The target is a bacterial HTH merR-type domain-containing protein.

Target sequence: MYAGGVLKRINGLTYDRLTYFVRAGYVRPKKIKRESLYYNDFSEEDVQLIKRAWRFISHHNVRTRAAFKRARKEGEDKQLSLNLR

Starting nanobody, numbered sequentially along its chain: EVQLVESGGGLVRAGGSLRLSCAASLRTSRLVINAMGWFRQDPGKEREFVAAIMWYGGGTSYPDSVKGRFTISKDNARNAVYLQMNNLKPEDTAVYYCAVIVENPVLSKEFTYWGQGTQVTVSS

This is the structural model for those sequences.
């Protein structure tokens, strides 16, 4: 999924914020070259991580570093619950 | 579905300029534009890449044959892309096709749609 798709799925997220999350290392999408252009290809896991983090940032005023730390822990807890079922 | 409407082609003398336009209409809200671009083709030959622009971030790409003479630009609000062609040469004579790369972000599936083409003729 490329940047346009991510912005479509995550309400209120801007391109500049998404680019910052990648540049700062909070998410590491696959880089793809197509037709002499370079894209960030976000996995579904990347999208869910960003979505959880954005909820903390936008709705709870959590700072970016803390938001992603919480978002990663929330994702790990959900995956553990599914594995136990 | 996606529809593309090209305009701005015509006859021009060598050294002249033309500006091509292309507007994309997306019939569904499930698709997003990832990139737009221009290709050209002479009869009986394969399509040649001319220019592309990333819809987000605005990165551009050109082959050496047009670099410095052609400029691609976009208007995200109108879903439109433009090709400014300067210092035209007889070799630039072709049918020019607009292309759009769209994605369904739920399926992570990409599609390319093509316009009908517009004739550009450069006389010596």
């Amino acid at each position: 999924m490329y940047a346009g798709g991510v912005l479509k799925r995550i309400n209120g997220l801007t391109y500049d914020r998404l680019t910052y999350f990648v540049r700062a290392g909070y998410v590491r999408p696959k880089k793809i070259k197509r037709e002499s252009l370079y894209y960030n290809d976000f996995s579904e896991e990347d999208v869910q991580l960003i979505k959880r983090a954005w909820r903390f940032i936008s709705h709870h005023n959590v700072r970016t570093r803390a938001a992603f730390k919480r978002a990663r822990k929330e994702g790990e807890d959900k995956q553990l619950s599914l594995n136990l079922r | 579905e996606v529809q593309l409407v090209e305009s701005g082609g015509g006859l021009v003398r060598a050294g002249g300029s033309l500006r091509l336009s292309c507007a994309a209409s997306l019939r569904t809200s499930r698709l997003v534009i990832n990139a737009m671009g221009w290709f050209r083709q002479d009869p009986g030959k394969e399509r040649e890449f001319v220019a592309a622009i990333m819809w987000y971030g605005g990165g551009t790409s050109y082959p050496d044959s047009v670099k410095g003479r052609f400029t691609i630009s976009k208007d995200n609000a109108r879903n439109a892309v433009y090709l400014q062609m300067n210092n035209l040469k007889p070799e630039d004579t072709a049918v020019y096709y607009c292309a759009v790369i769209v994605e369904n972000p739920v399926l992570s599936k990409e599609f390319t749609y093509w316009g009908q083409g517009t004739q550009v003729t450069v006389s010596s």

All structures and binding changes here are computed predictions, not measurements.

What happens when the nanobody takes Y56S and T60V? The calculation disfavors the pair, and the starting design stays. Binder Tyr56 had rested against the target's Gly4, Leu7 and Tyr15, while Thr60 only grazed target Leu37. The variant cannot be placed reliably, perhaps because serine cannot replace the ring.

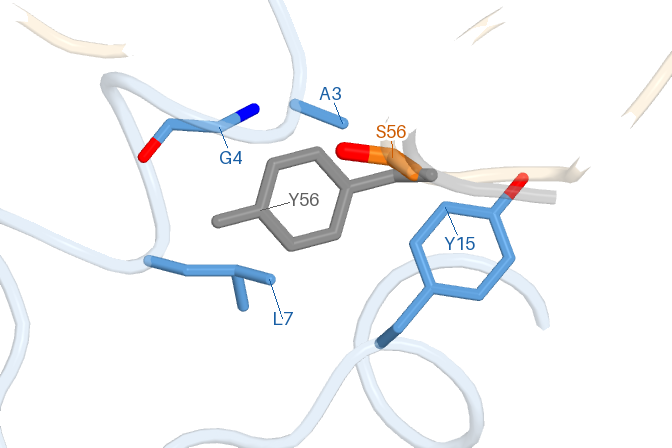
Y56S laid onto the earlier pose, with the old side chain gray, the new one orange, and target Gly4, Leu7 and Tyr15 blue. Only one of the repeated predictions is pictured each time, with dashes for its possible hydrogen bonds; the text follows the consensus of the predictions, so the two can differ.

How do P105V and E110V fare? They are favored and become the best design so far. Val105 keeps proline's contact with target Gly5, exchanges Met1 for Lys8, and hydrogen-bonds through its backbone to Arg9. Position 110 trades a salt bridge with target Arg34 for a backbone hydrogen bond to it and packing against Tyr2 and Arg34. Nonpolar packing may explain the gain, though either mutation could be responsible.

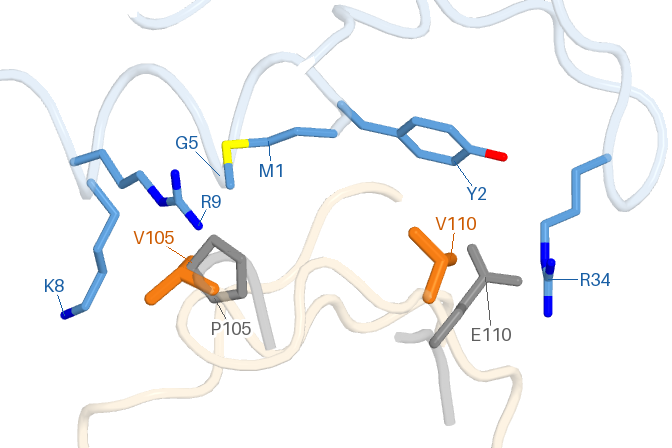
P105V and E110V with target Met1, Tyr2, Gly5, Lys8, Arg9 and Arg34.

What follows from adding V110L and T112Y? The calculation strongly disfavors them. Val110 had lain against target Tyr2 and Arg34, while Thr112 hydrogen-bonded to that arginine and touched Glu35 beside it. No dependable pose emerges, so crowding is only a guess.

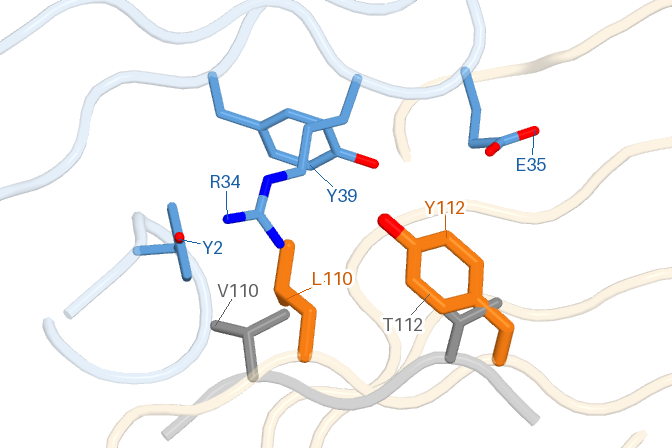
V110L and T112Y near target Tyr2, Arg34 and Glu35.

And A52L with T112G? This round is also strongly disfavored, with no trustworthy placement. Leucine may be too large where Ala52 met target Leu37, and glycine lacks the hydroxyl that Thr112 offered target Arg34.

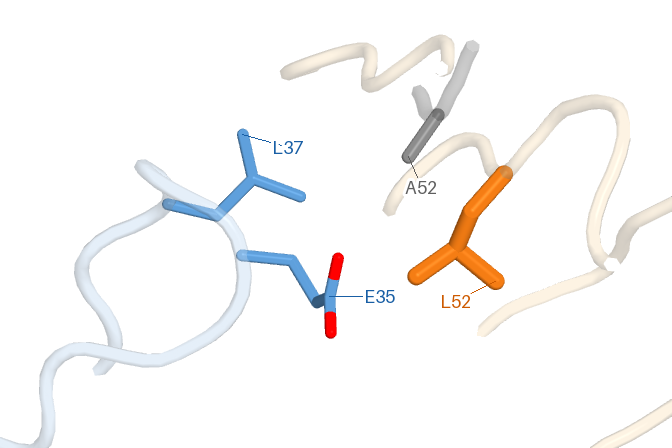
A52L beside target Glu35 and Leu37.

Does E103D alone make a difference? It is favored and carried forward. Like glutamate, Asp103 touches target Met1 and Tyr2 and hydrogen-bonds to the backbone of Tyr2 and Gly5, but it also packs against Gly5. The shorter acid probably fits more snugly at this helix start, where exposed backbone amides welcome a carboxylate.

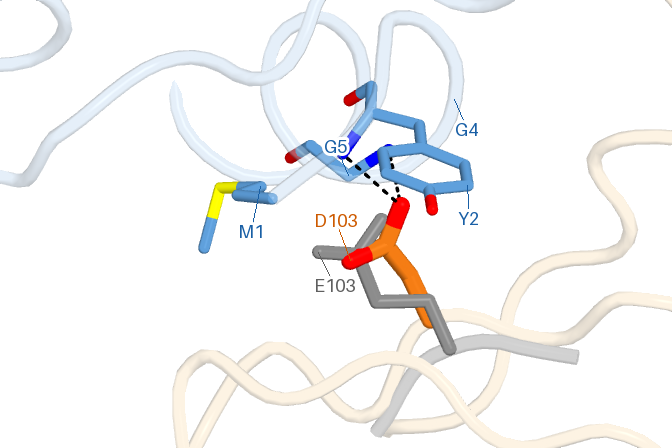
E103D with target Met1, Tyr2, Gly4 and Gly5.

What do N34D and V110S bring? The pair is disfavored. Binder Asp34 retains asparagine's contacts with target Tyr2 and Gly4. Ser110 keeps the backbone bond to target Arg34 but stops packing against it. That loss or the new charge may outweigh a hydrogen bond gained between binder Ser108 and target Glu44.

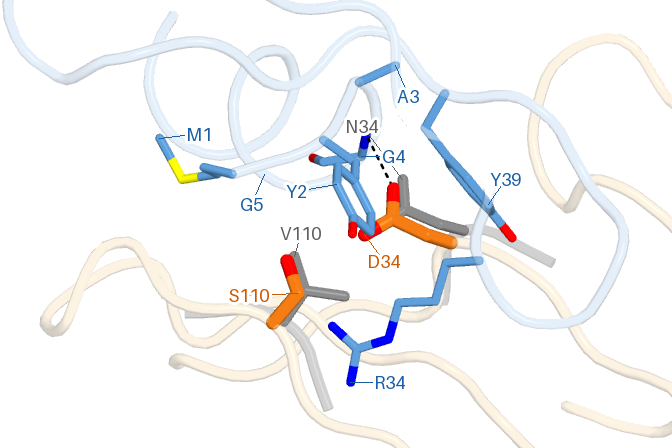
N34D and V110S near target Tyr2, Gly4 and Arg34.

How does the calculation treat G57W with D103W? It disfavors them heavily and finds no reliable pose. Gly57 had only brushed target Tyr15, whereas Asp103 bonded to the target's backbone. Losing that carboxylate is a plausible cause, as is bulk at either site.

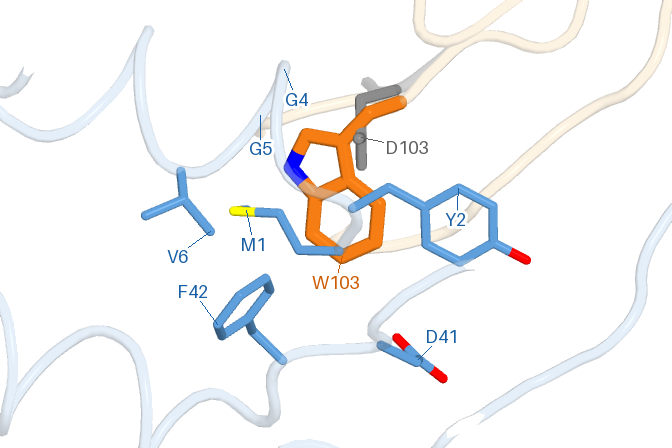
D103W laid onto the earlier pose, near target Met1, Tyr2 and Gly5.

What about M54E with D103Y? These are strongly disfavored, and their placement is uncertain. Glutamate puts a charge where Met54 leaned on target Tyr39, and tyrosine probably cannot reproduce Asp103's backbone bonds to target Tyr2 and Gly5.

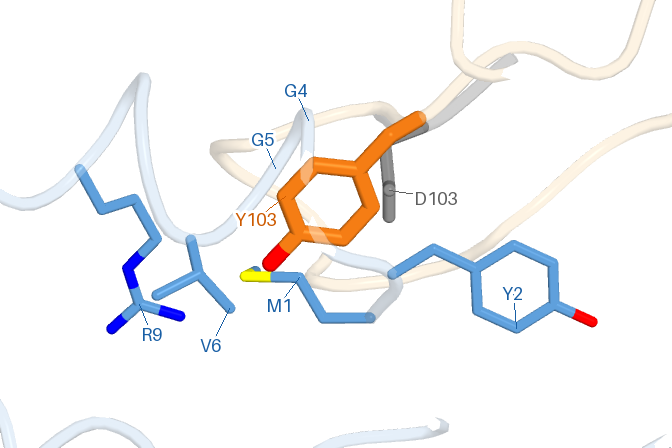
D103Y laid onto the earlier pose, near target Met1, Tyr2 and Gly5.

Where does the single mutation V110W lead? It is disfavored, so valine stays. Tryptophan still packs against target Tyr2 and Arg34 and adds a hydrogen bond to Tyr2, but the backbone bond to Arg34 disappears. Contacts also shift around target Glu35 to Leu37, suggesting that the large ring nudges the nanobody.

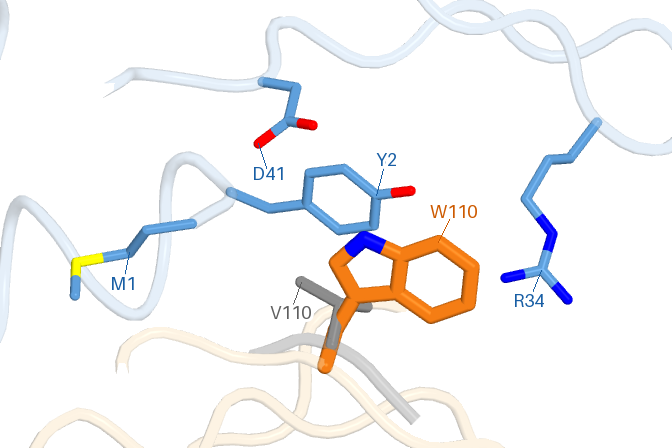
V110W with target Met1, Tyr2, Arg34 and Asp41.

How do Y56F and V110G compare with the best design so far? They are disfavored by a wide margin. Phe56 meets the same target residues as tyrosine, while Gly110 keeps its backbone bond but loses the packing against target Tyr2 and Arg34. The missing valine seems the likelier cause, though the lost hydroxyl could matter.

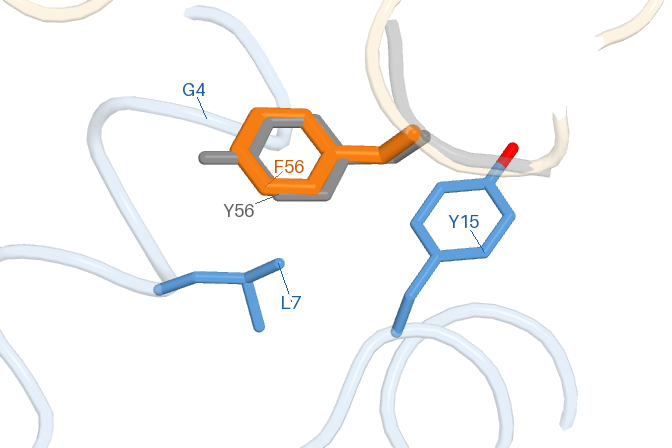
Y56F against target Gly4, Leu7 and Tyr15.

What comes of S29Q and V32Y? The calculation strongly disfavors them and settles on no clear pose. Ser29 had bonded to target Lys8 through its backbone, which glutamine could also do. Suspicion therefore leans toward the bulky tyrosine, placed where Val32 nestled against target Gly4 and Lys8.

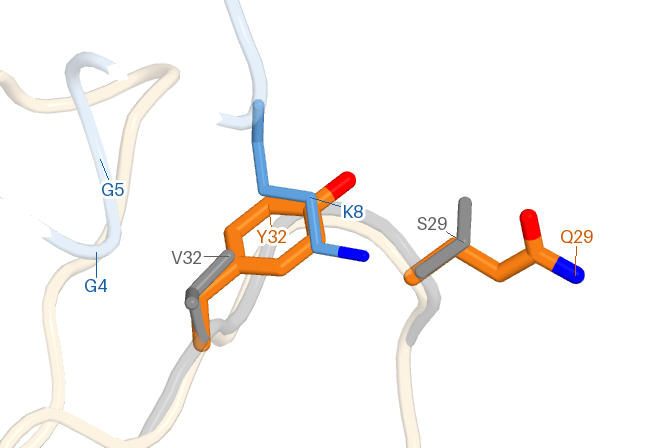
V32Y and S29Q near target Gly4, Gly5 and Lys8.

What is the effect of G58D and T112D? The calculation favors them, and both join the best design so far. Position 58 has no steady target contact before or after. Asp112 gives up threonine's touch on target Glu35 but turns its hydrogen bond with target Arg34 into a salt bridge, the likely source of the gain.

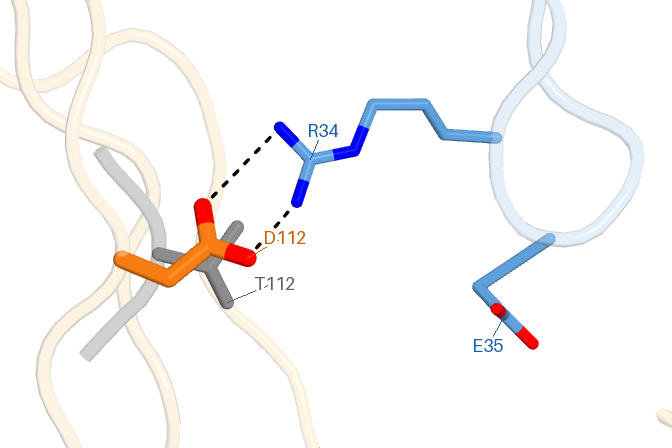
T112D beside target Arg34 and Glu35.

How does a round with D103R and S108K turn out? It is strongly disfavored. Arg103 loses the bonds to the target's backbone and merely skims Tyr2. Lys108 drops serine's hydrogen bond to target Arg9 and hardly reaches target Arg34. Added positive charge probably suits this arginine-bearing surface poorly.

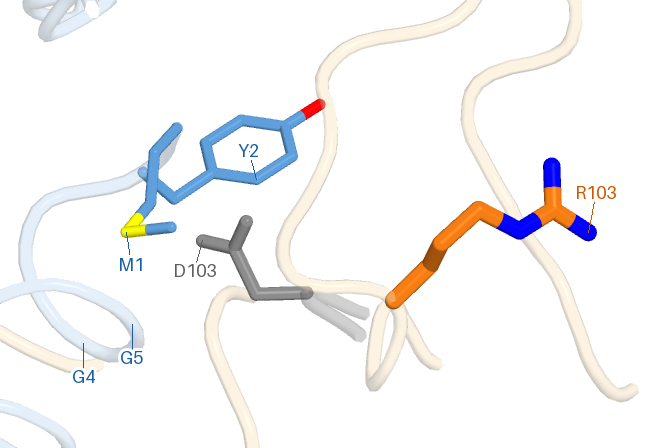
D103R with target Met1, Tyr2, Gly4 and Gly5.

Do Y56I and D112Y change the picture? They are heavily disfavored. Ile56 holds target Leu7 and Tyr15 but loses Gly4. Tyr112 hydrogen-bonds to and packs against target Arg34 without pairing its charge, and binder Ile101 loses touch with that arginine. Both sites may contribute.

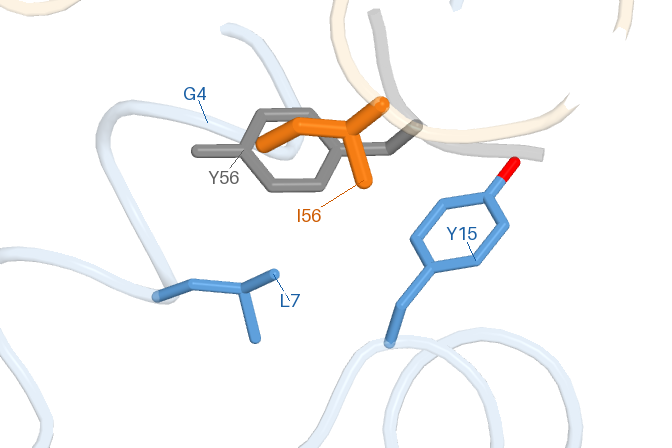
Y56I near target Gly4, Leu7 and Tyr15.

What happens with S29A and I101E? The pair is strongly disfavored and has no convincing pose. Alanine could keep Ser29's backbone bond to target Lys8, so the likelier trouble is a charge where Ile101 packed against target Tyr2 and Arg34.

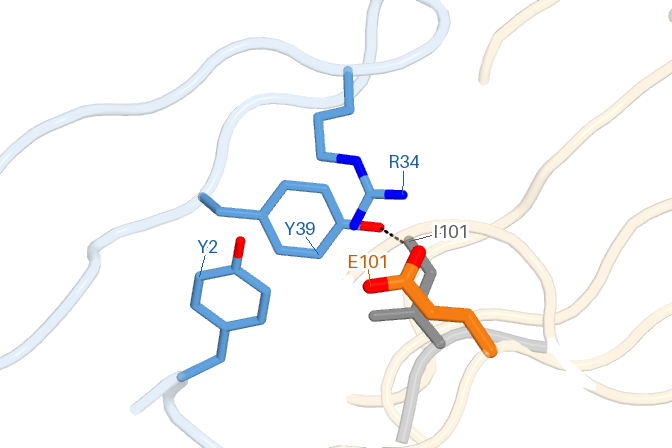
I101E among target Tyr2, Arg34 and Tyr39.

And M54I together with D103L? The calculation disfavors these sharply, leaving the pose unresolved. Leucine approaches aspartate in size but its side chain cannot hydrogen-bond to the target's backbone. Branched isoleucine may also fit poorly where Met54 met target Leu37 and Tyr39.

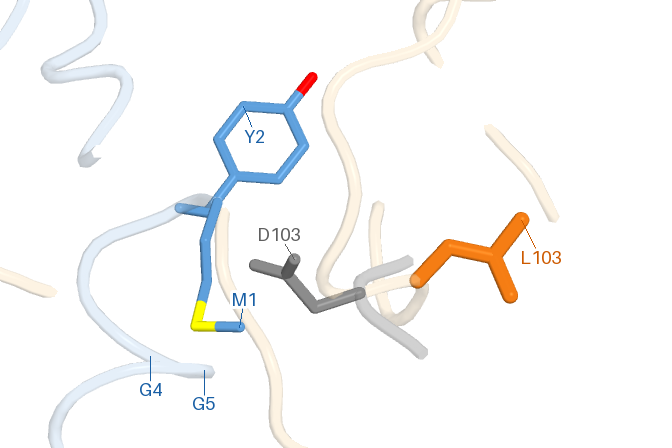
D103L with target Met1, Tyr2, Gly4 and Gly5.

What does the reversion D112T show? It is disfavored, so aspartate remains. The salt bridge to target Arg34 becomes a hydrogen bond again, and contact with target Glu35 returns. Because binder Asp58 is still present, this round isolates a predicted benefit of Asp112, most likely from charge pairing.

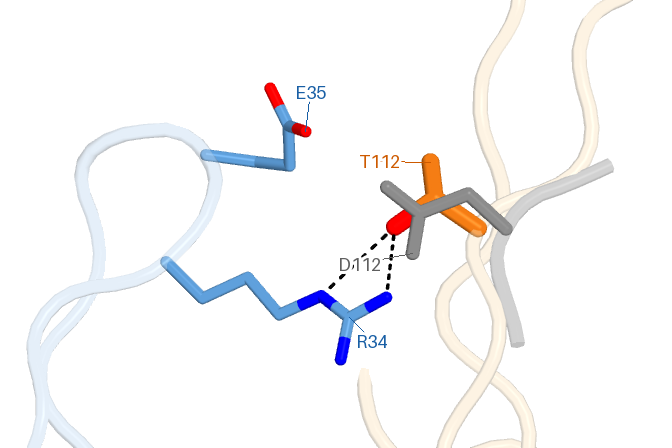
D112T beside target Arg34 and Glu35.

How are S108L and D112E received? The calculation disfavors them. Leu108 loses serine's hydrogen bond to target Arg9 and only grazes the target's Met1, Arg9 and Glu44. Glu112 preserves the salt bridge to target Arg34, so the lost bond may be responsible, although the longer acid is not tested alone.

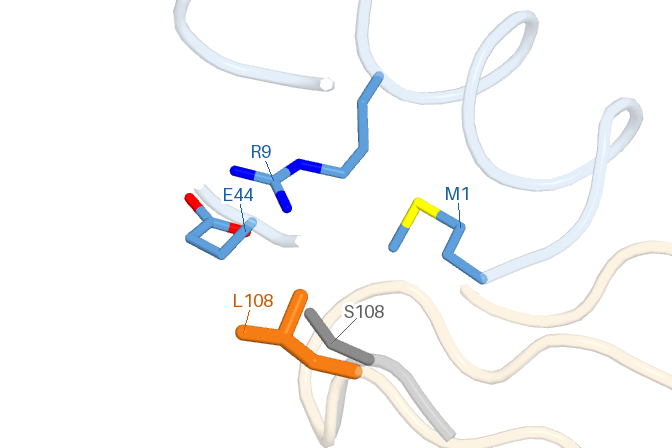
S108L near target Met1, Arg9 and Glu44.

The best design overall carries G58D, E103D, P105V, E110V and T112D. It is strongly favored over the start, and its interface is predicted with confidence.

Final sequence: EVQLVESGGGLVRAGGSLRLSCAASLRTSRLVINAMGWFRQDPGKEREFVAAIMWYGDGTSYPDSVKGRFTISKDNARNAVYLQMNNLKPEDTAVYYCAVIVDNVVLSKVFDYWGQGTQVTVSS

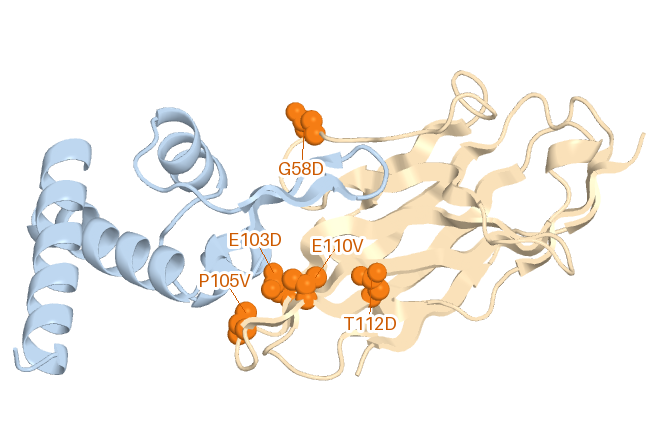
The final complex, with the target pale blue, the binder pale orange, and side chains that differ from the start as orange spheres.

The predictions favor a binder whose CDR3 supplies two short acids: Asp103 against the backbone of target Tyr2 and Gly5, and Asp112 paired with target Arg34. Single mutations support both, and also favor valine over tryptophan at binder position 110, beside target Tyr2.

Paired mutations suggest the rest, with less certainty. The binder appears best served by nonpolar Ile101 on target Tyr2 and Arg34, compact Val105 and Val32 along the target's first helix, and polar Ser108 at target Arg9. In CDR2, aromatic Tyr56 covers target Gly4, Leu7 and Tyr15, and flexible Met54 meets target Leu37 and Tyr39. Binder Asp58 has no demonstrated role.

The calculation tends to disfavor designs that put bulky, nonpolar or positive side chains at binder position 103, remove the charge at 112, bring charge to 54 or 101, or strip away packing at 56 or 110.